# Reading a minibinder interface on a DUF4402 protein

The starting design was a 77-residue minibinder that sat against strands and neighbouring loops of its target, a DUF4402 domain-containing protein from Novosphingobium. All structures and effects described here were predicted by computation, and none was checked at the bench.

Target sequence: MFPAPRFLLGMAALASAMAAGSGTAFAAPSSSTMGGAAQADILRPLAIVPVDPLSFGQIVRPTAAGTVVLAPSGTITTTGGVLTSTAIAQTTPRGPGTFLVVGEAARAFSIDLPTVVILRQGTRNMRLSALRSNWTSGAVFGPTRVFSLSVGATLNVGANQTTGTYSGTYAVTVTYQ

Starting binder: MKKYTINLDEDVEQEVYDGYVVFKFKYQSEKKLEKILEKILKVAEDNGYVILPSEDYIEVRVTDTKEEAEEAFKKLQ

Co-folded model of the target and the binder:
Amino acid sequence: MFPAPRFLLGMAALASAMAAGSGTAFAAPSSSTMGGAAQADILRPLAIVPVDPLSFGQIVRPTAAGTVVLAPSGTITTTGGVLTSTAIAQTTPRGPGTFLVVGEAARAFSIDLPTVVILRQGTRNMRLSALRSNWTSGAVFGPTRVFSLSVGATLNVGANQTTGTYSGTYAVTVTYQ
Amino acid sequence: MKKYTINLDEDVEQEVYDGYVVFKFKYQSEKKLEKILEKILKVAEDNGYVILPSEDYIEVRVTDTKEEAEEAFKKLQ
């Protein structure tokens, strides 16, 4: 019988129970005990610092519906009746939403984003869809513990969309894996 | 009261309290903020910390241990 550290605790009782009386026979035990290991890790809380807003910039009102796709990289593409940055000088910054996410080095994490966000101007609105980020499955915090998160989305613009500024908020949820 | 002497950045205010140090800085470019955070976290590598973004600025509170940071975070909830 080779000892293992794990069942020294279970063998701490005086091992005389099976030796009472009749000699050398070892009866099958009515119980069995094994030592288990226990562990708990205390982690510092995840933190999210918002930096730049997700902004689609200035868009000329289209006569036909279309989309503005803003990638997490900052690349913009359009569909349908929407004109974009190469045709329109921008007077305000445009780009992905950016956040600094802080966590424990070498720990895996995930990012959850809503599927739809509503931007509002009074009773008028536009939808953001296909929210996505530069986070990829299997990402871990590096030795600096800071991850730069970029968030893009698809803006859905209606035909003859009422002019003005549309705004809203969206939740970003970070979770240790 | 512990004293932290850190040459971080001219844009970072430092205030020393009994049991913790507060670093306070305004929002600015992502790259600058990332560097500031990385420097503070490097200095606090063996310490506890809590990061507290607010509307106009960011605070990082650094404590002696991870357990003290967790306690400080609960008090801010």

The binder's first helix ran across target Val51 and Leu100 towards the target loop bearing Thr144 and Arg145. Its third and fourth strands covered target Ala47, Val49 and Val102, while a loop and its second helix reached target Arg44. Each trial made replacements in the best binder so far, called the template.

## Trial 1

Glu30Arg + Tyr49Leu was predicted to be deleterious. Binder Glu30 had touched target Val51 and hydrogen-bonded to target Ser148; arginine instead bonded to target Ser150 and the backbone of target Leu149. The smaller leucine lost tyrosine's packing against target Arg44 and Val102, which may have outweighed the new bonds.

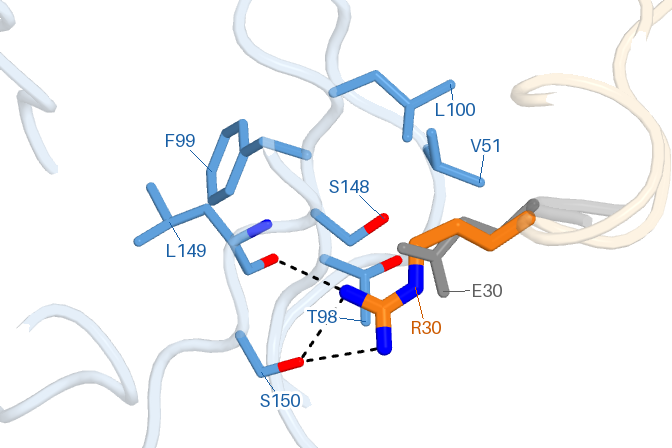
Glu30Arg near target Val51, Ser148 and Ser150, with the old side chain gray, the new one orange and target residues blue. Each close-up shows one of several predicted models, with close polar atoms joined by dashes; some don't hold up in repeat predictions, and the text doesn't count them.

## Trial 2

Predicted binding was much weaker with Glu34Asp + Glu38Asn. Binder Glu34 had rested on target Leu100, and binder Glu38 on target Thr144 and Val146. The variant could not be placed reliably, perhaps because both shorter side chains lacked the necessary reach.

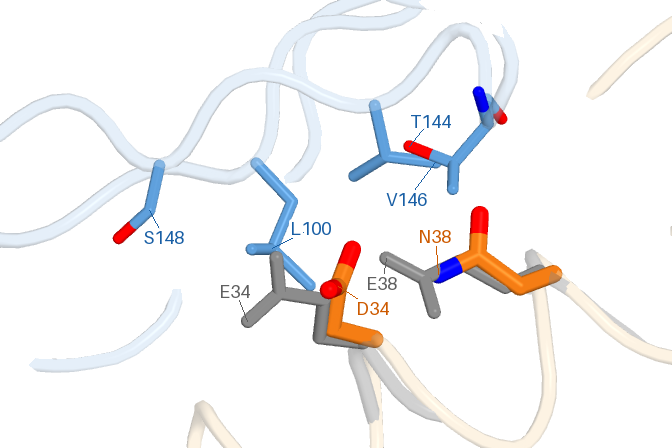
Glu34Asp + Glu38Asn laid onto the template's pose, near target Leu100, Thr144 and Val146.

## Trial 3

Leu37Asp + Tyr49His had a strongly negative predicted effect. Binder Leu37 had met target Leu100, and binder Tyr49 had covered target Arg44 and Val102. No dependable pose emerged. Putting a carboxylate against nonpolar surface is usually costly, although histidine may also have contributed.

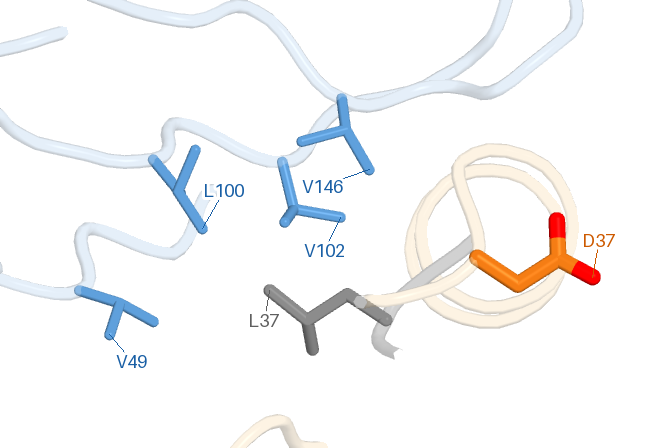
Leu37Asp superimposed on the template's pose, beside target Val49, Leu100 and Val102.

## Trial 4

Thr5Asn + Phe73Tyr was predicted to be beneficial and became the template. Neither binder position, one in a loop and one in the second helix, contacted the target steadily before or after. Elsewhere, binder Glu38 gained a hydrogen bond to target Thr144, and binder Pro53 met target Pro50. This suggested an indirect effect, attributable to neither replacement alone.

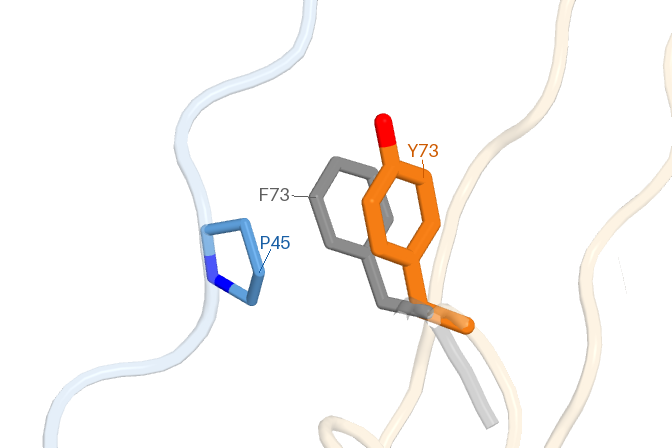
Phe73Tyr shown with target Pro45.

## Trial 5

With Leu41Ile + Glu45Pro, predicted binding weakened sharply. Binder Leu41 had lain against target Val102 and Arg145, while binder Glu45, in the following loop, made backbone hydrogen bonds with target Arg44 and Arg145. The new placement was uncertain. Isoleucine branches near the backbone and proline restricts it, so either could have distorted this segment.

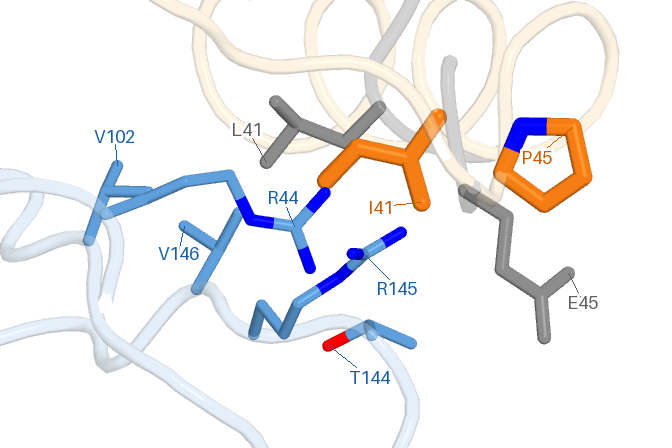
Leu41Ile + Glu45Pro laid onto the template's pose, near target Arg44, Val102 and Arg145.

## Trial 6

Glu34Asp + Tyr49Glu was predicted to be highly deleterious. The original residues had covered target Leu100, Arg44 and Val102, and the variant found no convincing pose. Glutamate might have paired with target Arg44, but losing an aromatic ring and shortening binder residue 34 plausibly cost more.

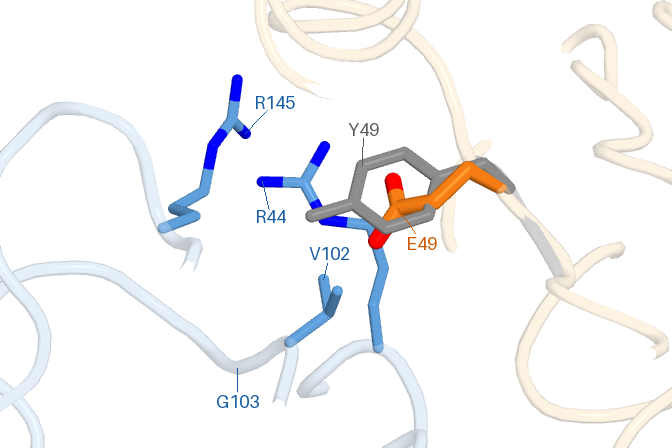
Tyr49Glu overlaid on the template's pose, with target Arg44, Val102 and Arg145.

## Trial 7

The predicted effect of Leu41Trp + Ile51Met was strongly negative. Binder Leu41 and Ile51 had both touched target Val102, with the isoleucine also reaching target Ala47. Although both positions stayed hydrophobic, the pose became unreliable, suggesting that size and shape mattered here.

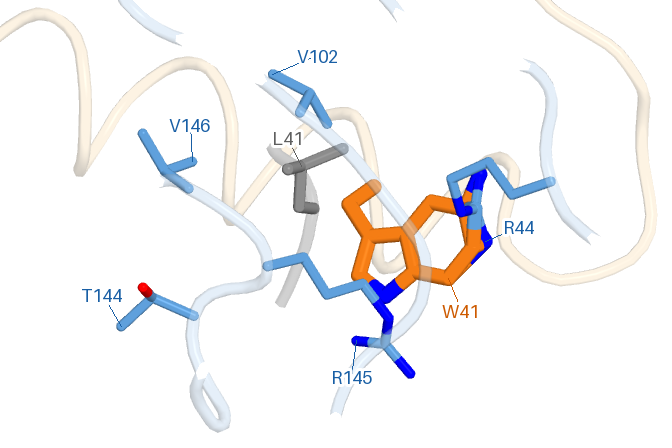
Leu41Trp with target Val102, Arg145 and Val146.

## Trial 8

Glu34Ile strengthened predicted binding and was carried forward. Both side chains rested on target Leu100, but isoleucine offered a nonpolar partner without an acidic group, a plausible reason for the gain. Binder Glu67 also picked up contact with target Ile42.

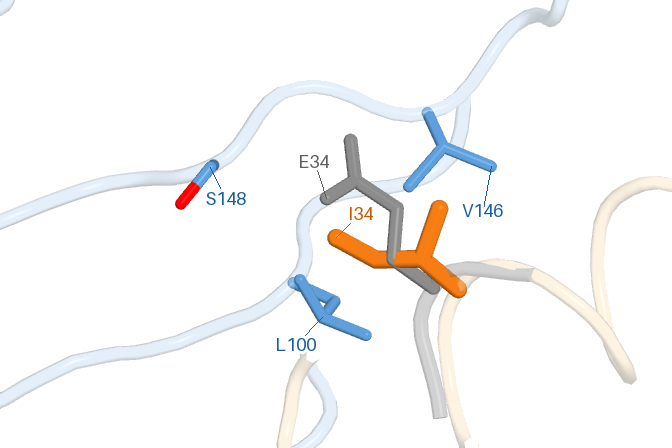
Glu34Ile beside target Leu100, Val146 and Ser148.

## Trial 9

Glu30Lys was predicted to be strongly deleterious. Lysine kept the contacts with target Val51, Leu100 and Ser148 and removed a like-charge pairing with target Asp52, so local contacts did not explain the result. Farther away, the binder gained packing on target Val102 but lost some on target Arg145 and Ile42.

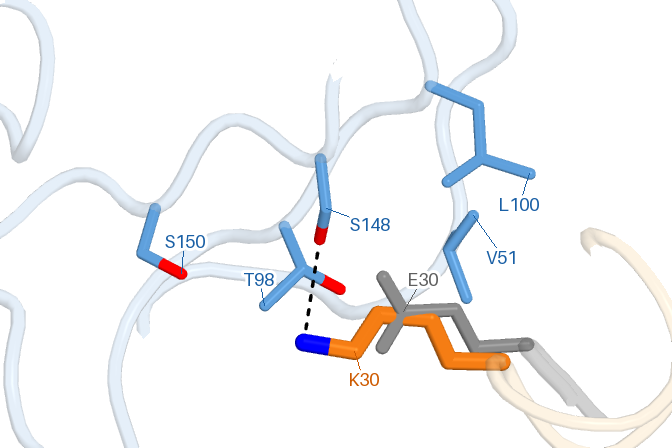
Glu30Lys among target Val51, Leu100 and Ser148.

## Trial 10

Ile34Lys + Ala44Val had a positive predicted effect, and both entered the template. Lysine retained the contact with target Leu100, reached target Val146 and hydrogen-bonded to target Ser148. Its long hydrocarbon stem and polar tip seemed suited to this mixed surface. Binder residue 44 only grazed target Arg44 in either form, although its contribution was not isolated.

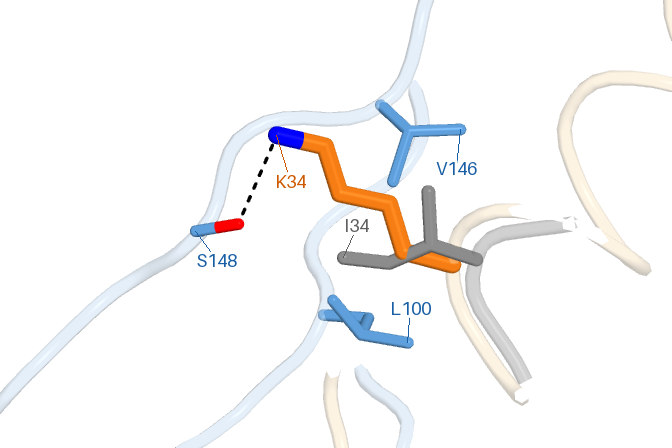
Ile34Lys with target Leu100, Val146 and Ser148.

## Trial 11

Predicted binding was stronger with Glu70Leu, which was retained. In the binder's second helix, glutamate had brushed target Ile42, whereas leucine brushed target Pro45. Such faint contacts explained little, though an uncharged side chain may have suited this nonpolar stretch better.

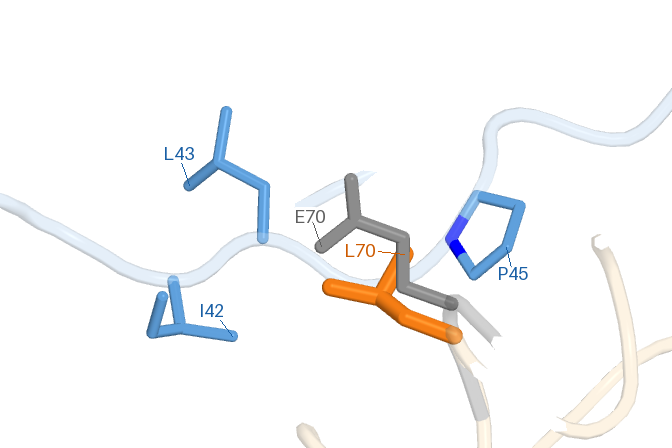
Glu70Leu near target Ile42, Leu43 and Pro45.

## Trial 12

Leu33Phe + Lys42Tyr greatly weakened predicted binding. Binder Leu33 had sat on target Val51, but phenylalanine met target Val49 and Leu100 instead. Tyrosine lost lysine's marginal contact with target Arg145, and binder Glu67 left target Ile42. The bulkier ring at binder position 33 may have shifted the fit, but the replacements were not separated.

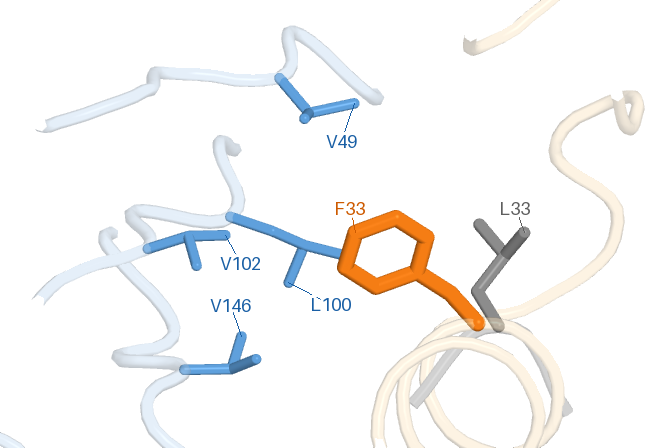
Leu33Phe near target Val49 and Leu100, with the template laid onto the new pose.

## Trial 13

Leu41Gln had a large negative predicted effect. Binder Leu41 had packed against target Arg145 and made a backbone hydrogen bond with it. Glutamine yielded no trustworthy pose. Since it could in principle make the same backbone bond, the loss of leucine's nonpolar shape was the likelier cause.

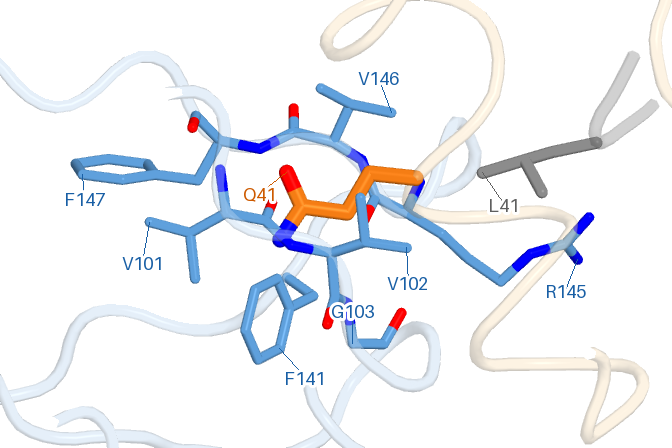
Leu41Gln laid onto the template's pose, among target Val102, Phe141, Arg145 and Phe147.

## Trial 14

Leu33Met was predicted to be highly deleterious. Leucine had contacted target Val51, whereas the methionine variant could not be positioned with confidence. Both residues are hydrophobic, so this site in the first helix probably depended on leucine's compact, branched shape.

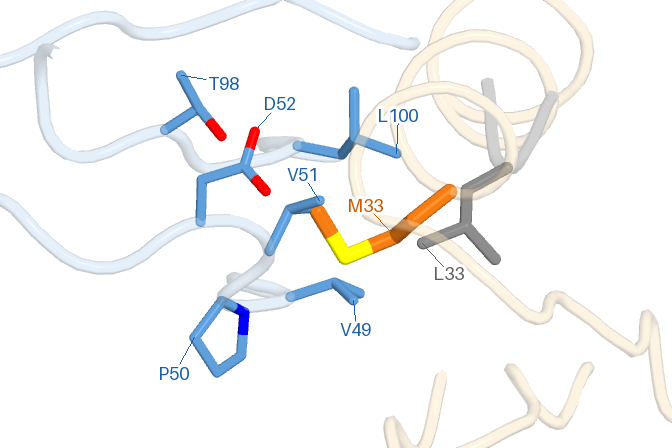
Leu33Met superimposed on the template's pose, near target Val49, Val51 and Leu100.

## Trial 15

With Glu45Tyr, predicted binding was far weaker. Binder Glu45 had made a backbone hydrogen bond with target Arg44, and the variant's placement was uncertain. That bond alone did not explain a side-chain preference; lost negative charge near the target's arginines or added bulk may have mattered.

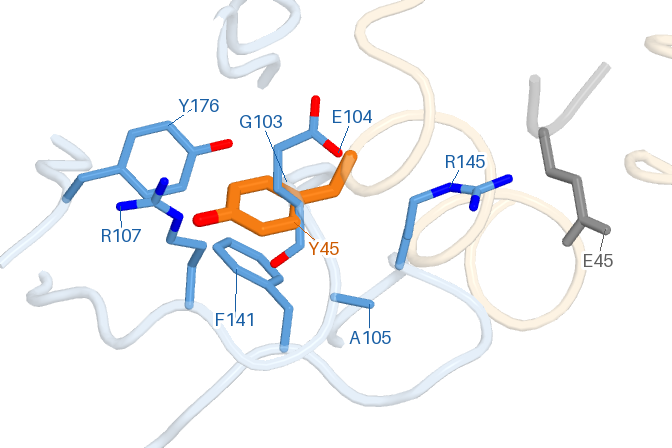
Glu45Tyr overlaid on the template's pose, near target Glu104, Arg107 and Arg145.

## Trial 16

The predicted effect of Glu67Arg + Leu70Lys was strongly negative. Binder residue 67 left target Ile42, and binder residue 70 lost its light touch on target Pro45. Binder Lys66 also disengaged from target Ile42 and Arg44. Added positive charge may have pushed the second helix away from this arginine-bearing loop.

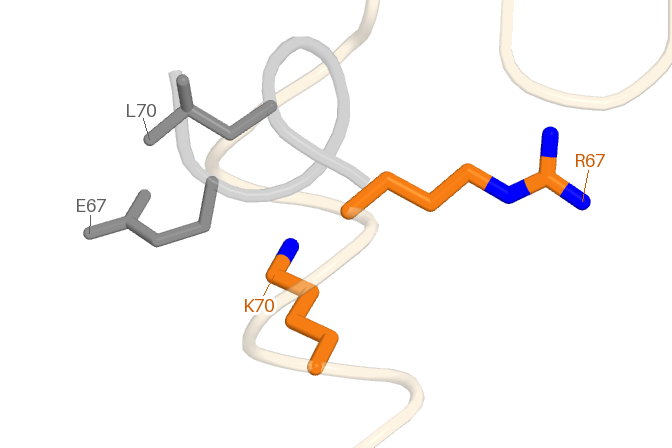
Glu67Arg + Leu70Lys, with the template laid onto the new pose and no target residue close enough to draw.

## Trial 17

Glu38Arg + Glu45Leu made predicted binding much weaker. Binder Glu38 had hydrogen-bonded to target Thr144 and touched target Val146, while binder Glu45 made its backbone bond with target Arg44. No reliable pose remained. Removing two acids and adding a base plausibly disfavored the approach to target Arg44 and Arg145.

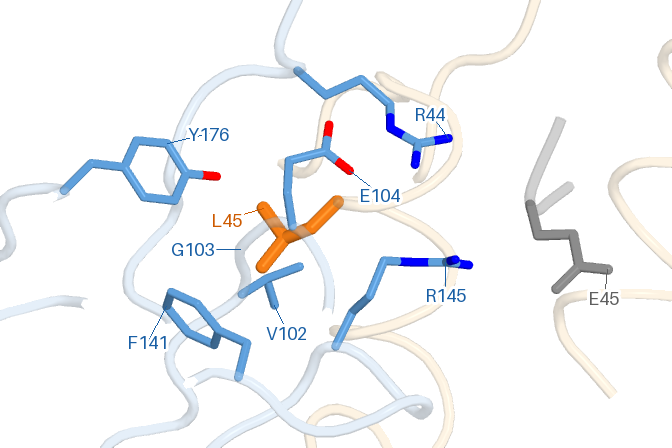
Glu45Leu laid onto the template's pose, with target Arg44, Glu104 and Arg145.

## Trial 18

Arg61Gln + Tyr73Phe was predicted to be strongly deleterious. Binder Tyr73 had by now settled against target Pro45, a contact phenylalanine lacked, and some packing on target Val49 and Ile42 also disappeared. Binder residue 61, in the fourth strand, had no stable target contact in either form. The tyrosine hydroxyl may have mattered, but an indirect effect of glutamine remained possible.

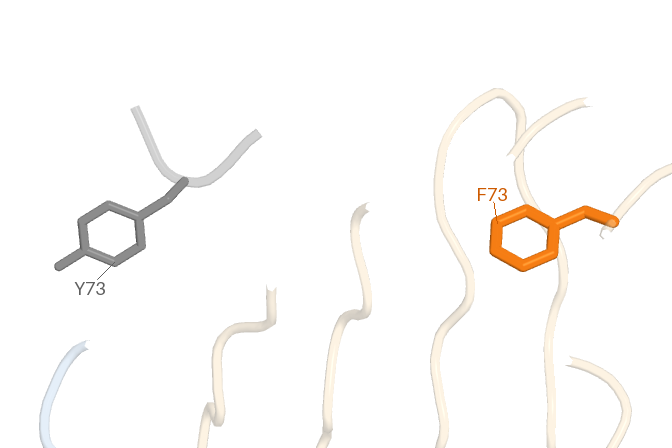
Tyr73Phe, with the template laid onto the new pose and no target residue within drawing range.

## The best design and what the target favored

The best design came from trial 11 and carried Thr5Asn + Glu34Lys + Ala44Val + Glu70Leu + Phe73Tyr. Its predicted binding was far stronger than the starting design's, and its interface was modelled with confidence.

Final binder: MKKYNINLDEDVEQEVYDGYVVFKFKYQSEKKLKKILEKILKVVEDNGYVILPSEDYIEVRVTDTKEEALEAYKKLQ

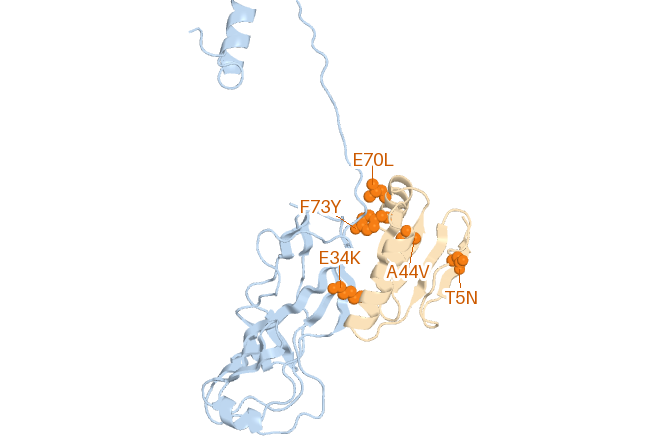
The final complex, with the target pale blue, the binder pale orange and side chains differing from the start as orange spheres.

The predictions favored a closely fitted nonpolar centre: binder Leu33, Leu37 and Leu41 against target Val51, Leu100 and Arg145, respectively, with binder Ile51, Pro53 and Ile58 covering the adjoining strand surface. Around it, they favored long side chains able both to pack and to hydrogen-bond: binder Glu30 and Lys34 at target Ser148, binder Glu38 at target Thr144, and binder Tyr49 at target Arg44 and Arg145.

At the edge, the preferred design kept binder Glu45 and Asn47 for backbone bonds with target Arg44, and presented binder Glu67, Leu70 and Tyr73 towards target Ile42 and Pro45. Single replacements argued against lysine at binder position 30, methionine at 33, glutamine at 41 and tyrosine at 45. Paired replacements suggested, less directly, avoiding shorter side chains at binder positions 34 and 38, the loss of binder Tyr49, and extra positive charge facing the target's arginine-bearing loops.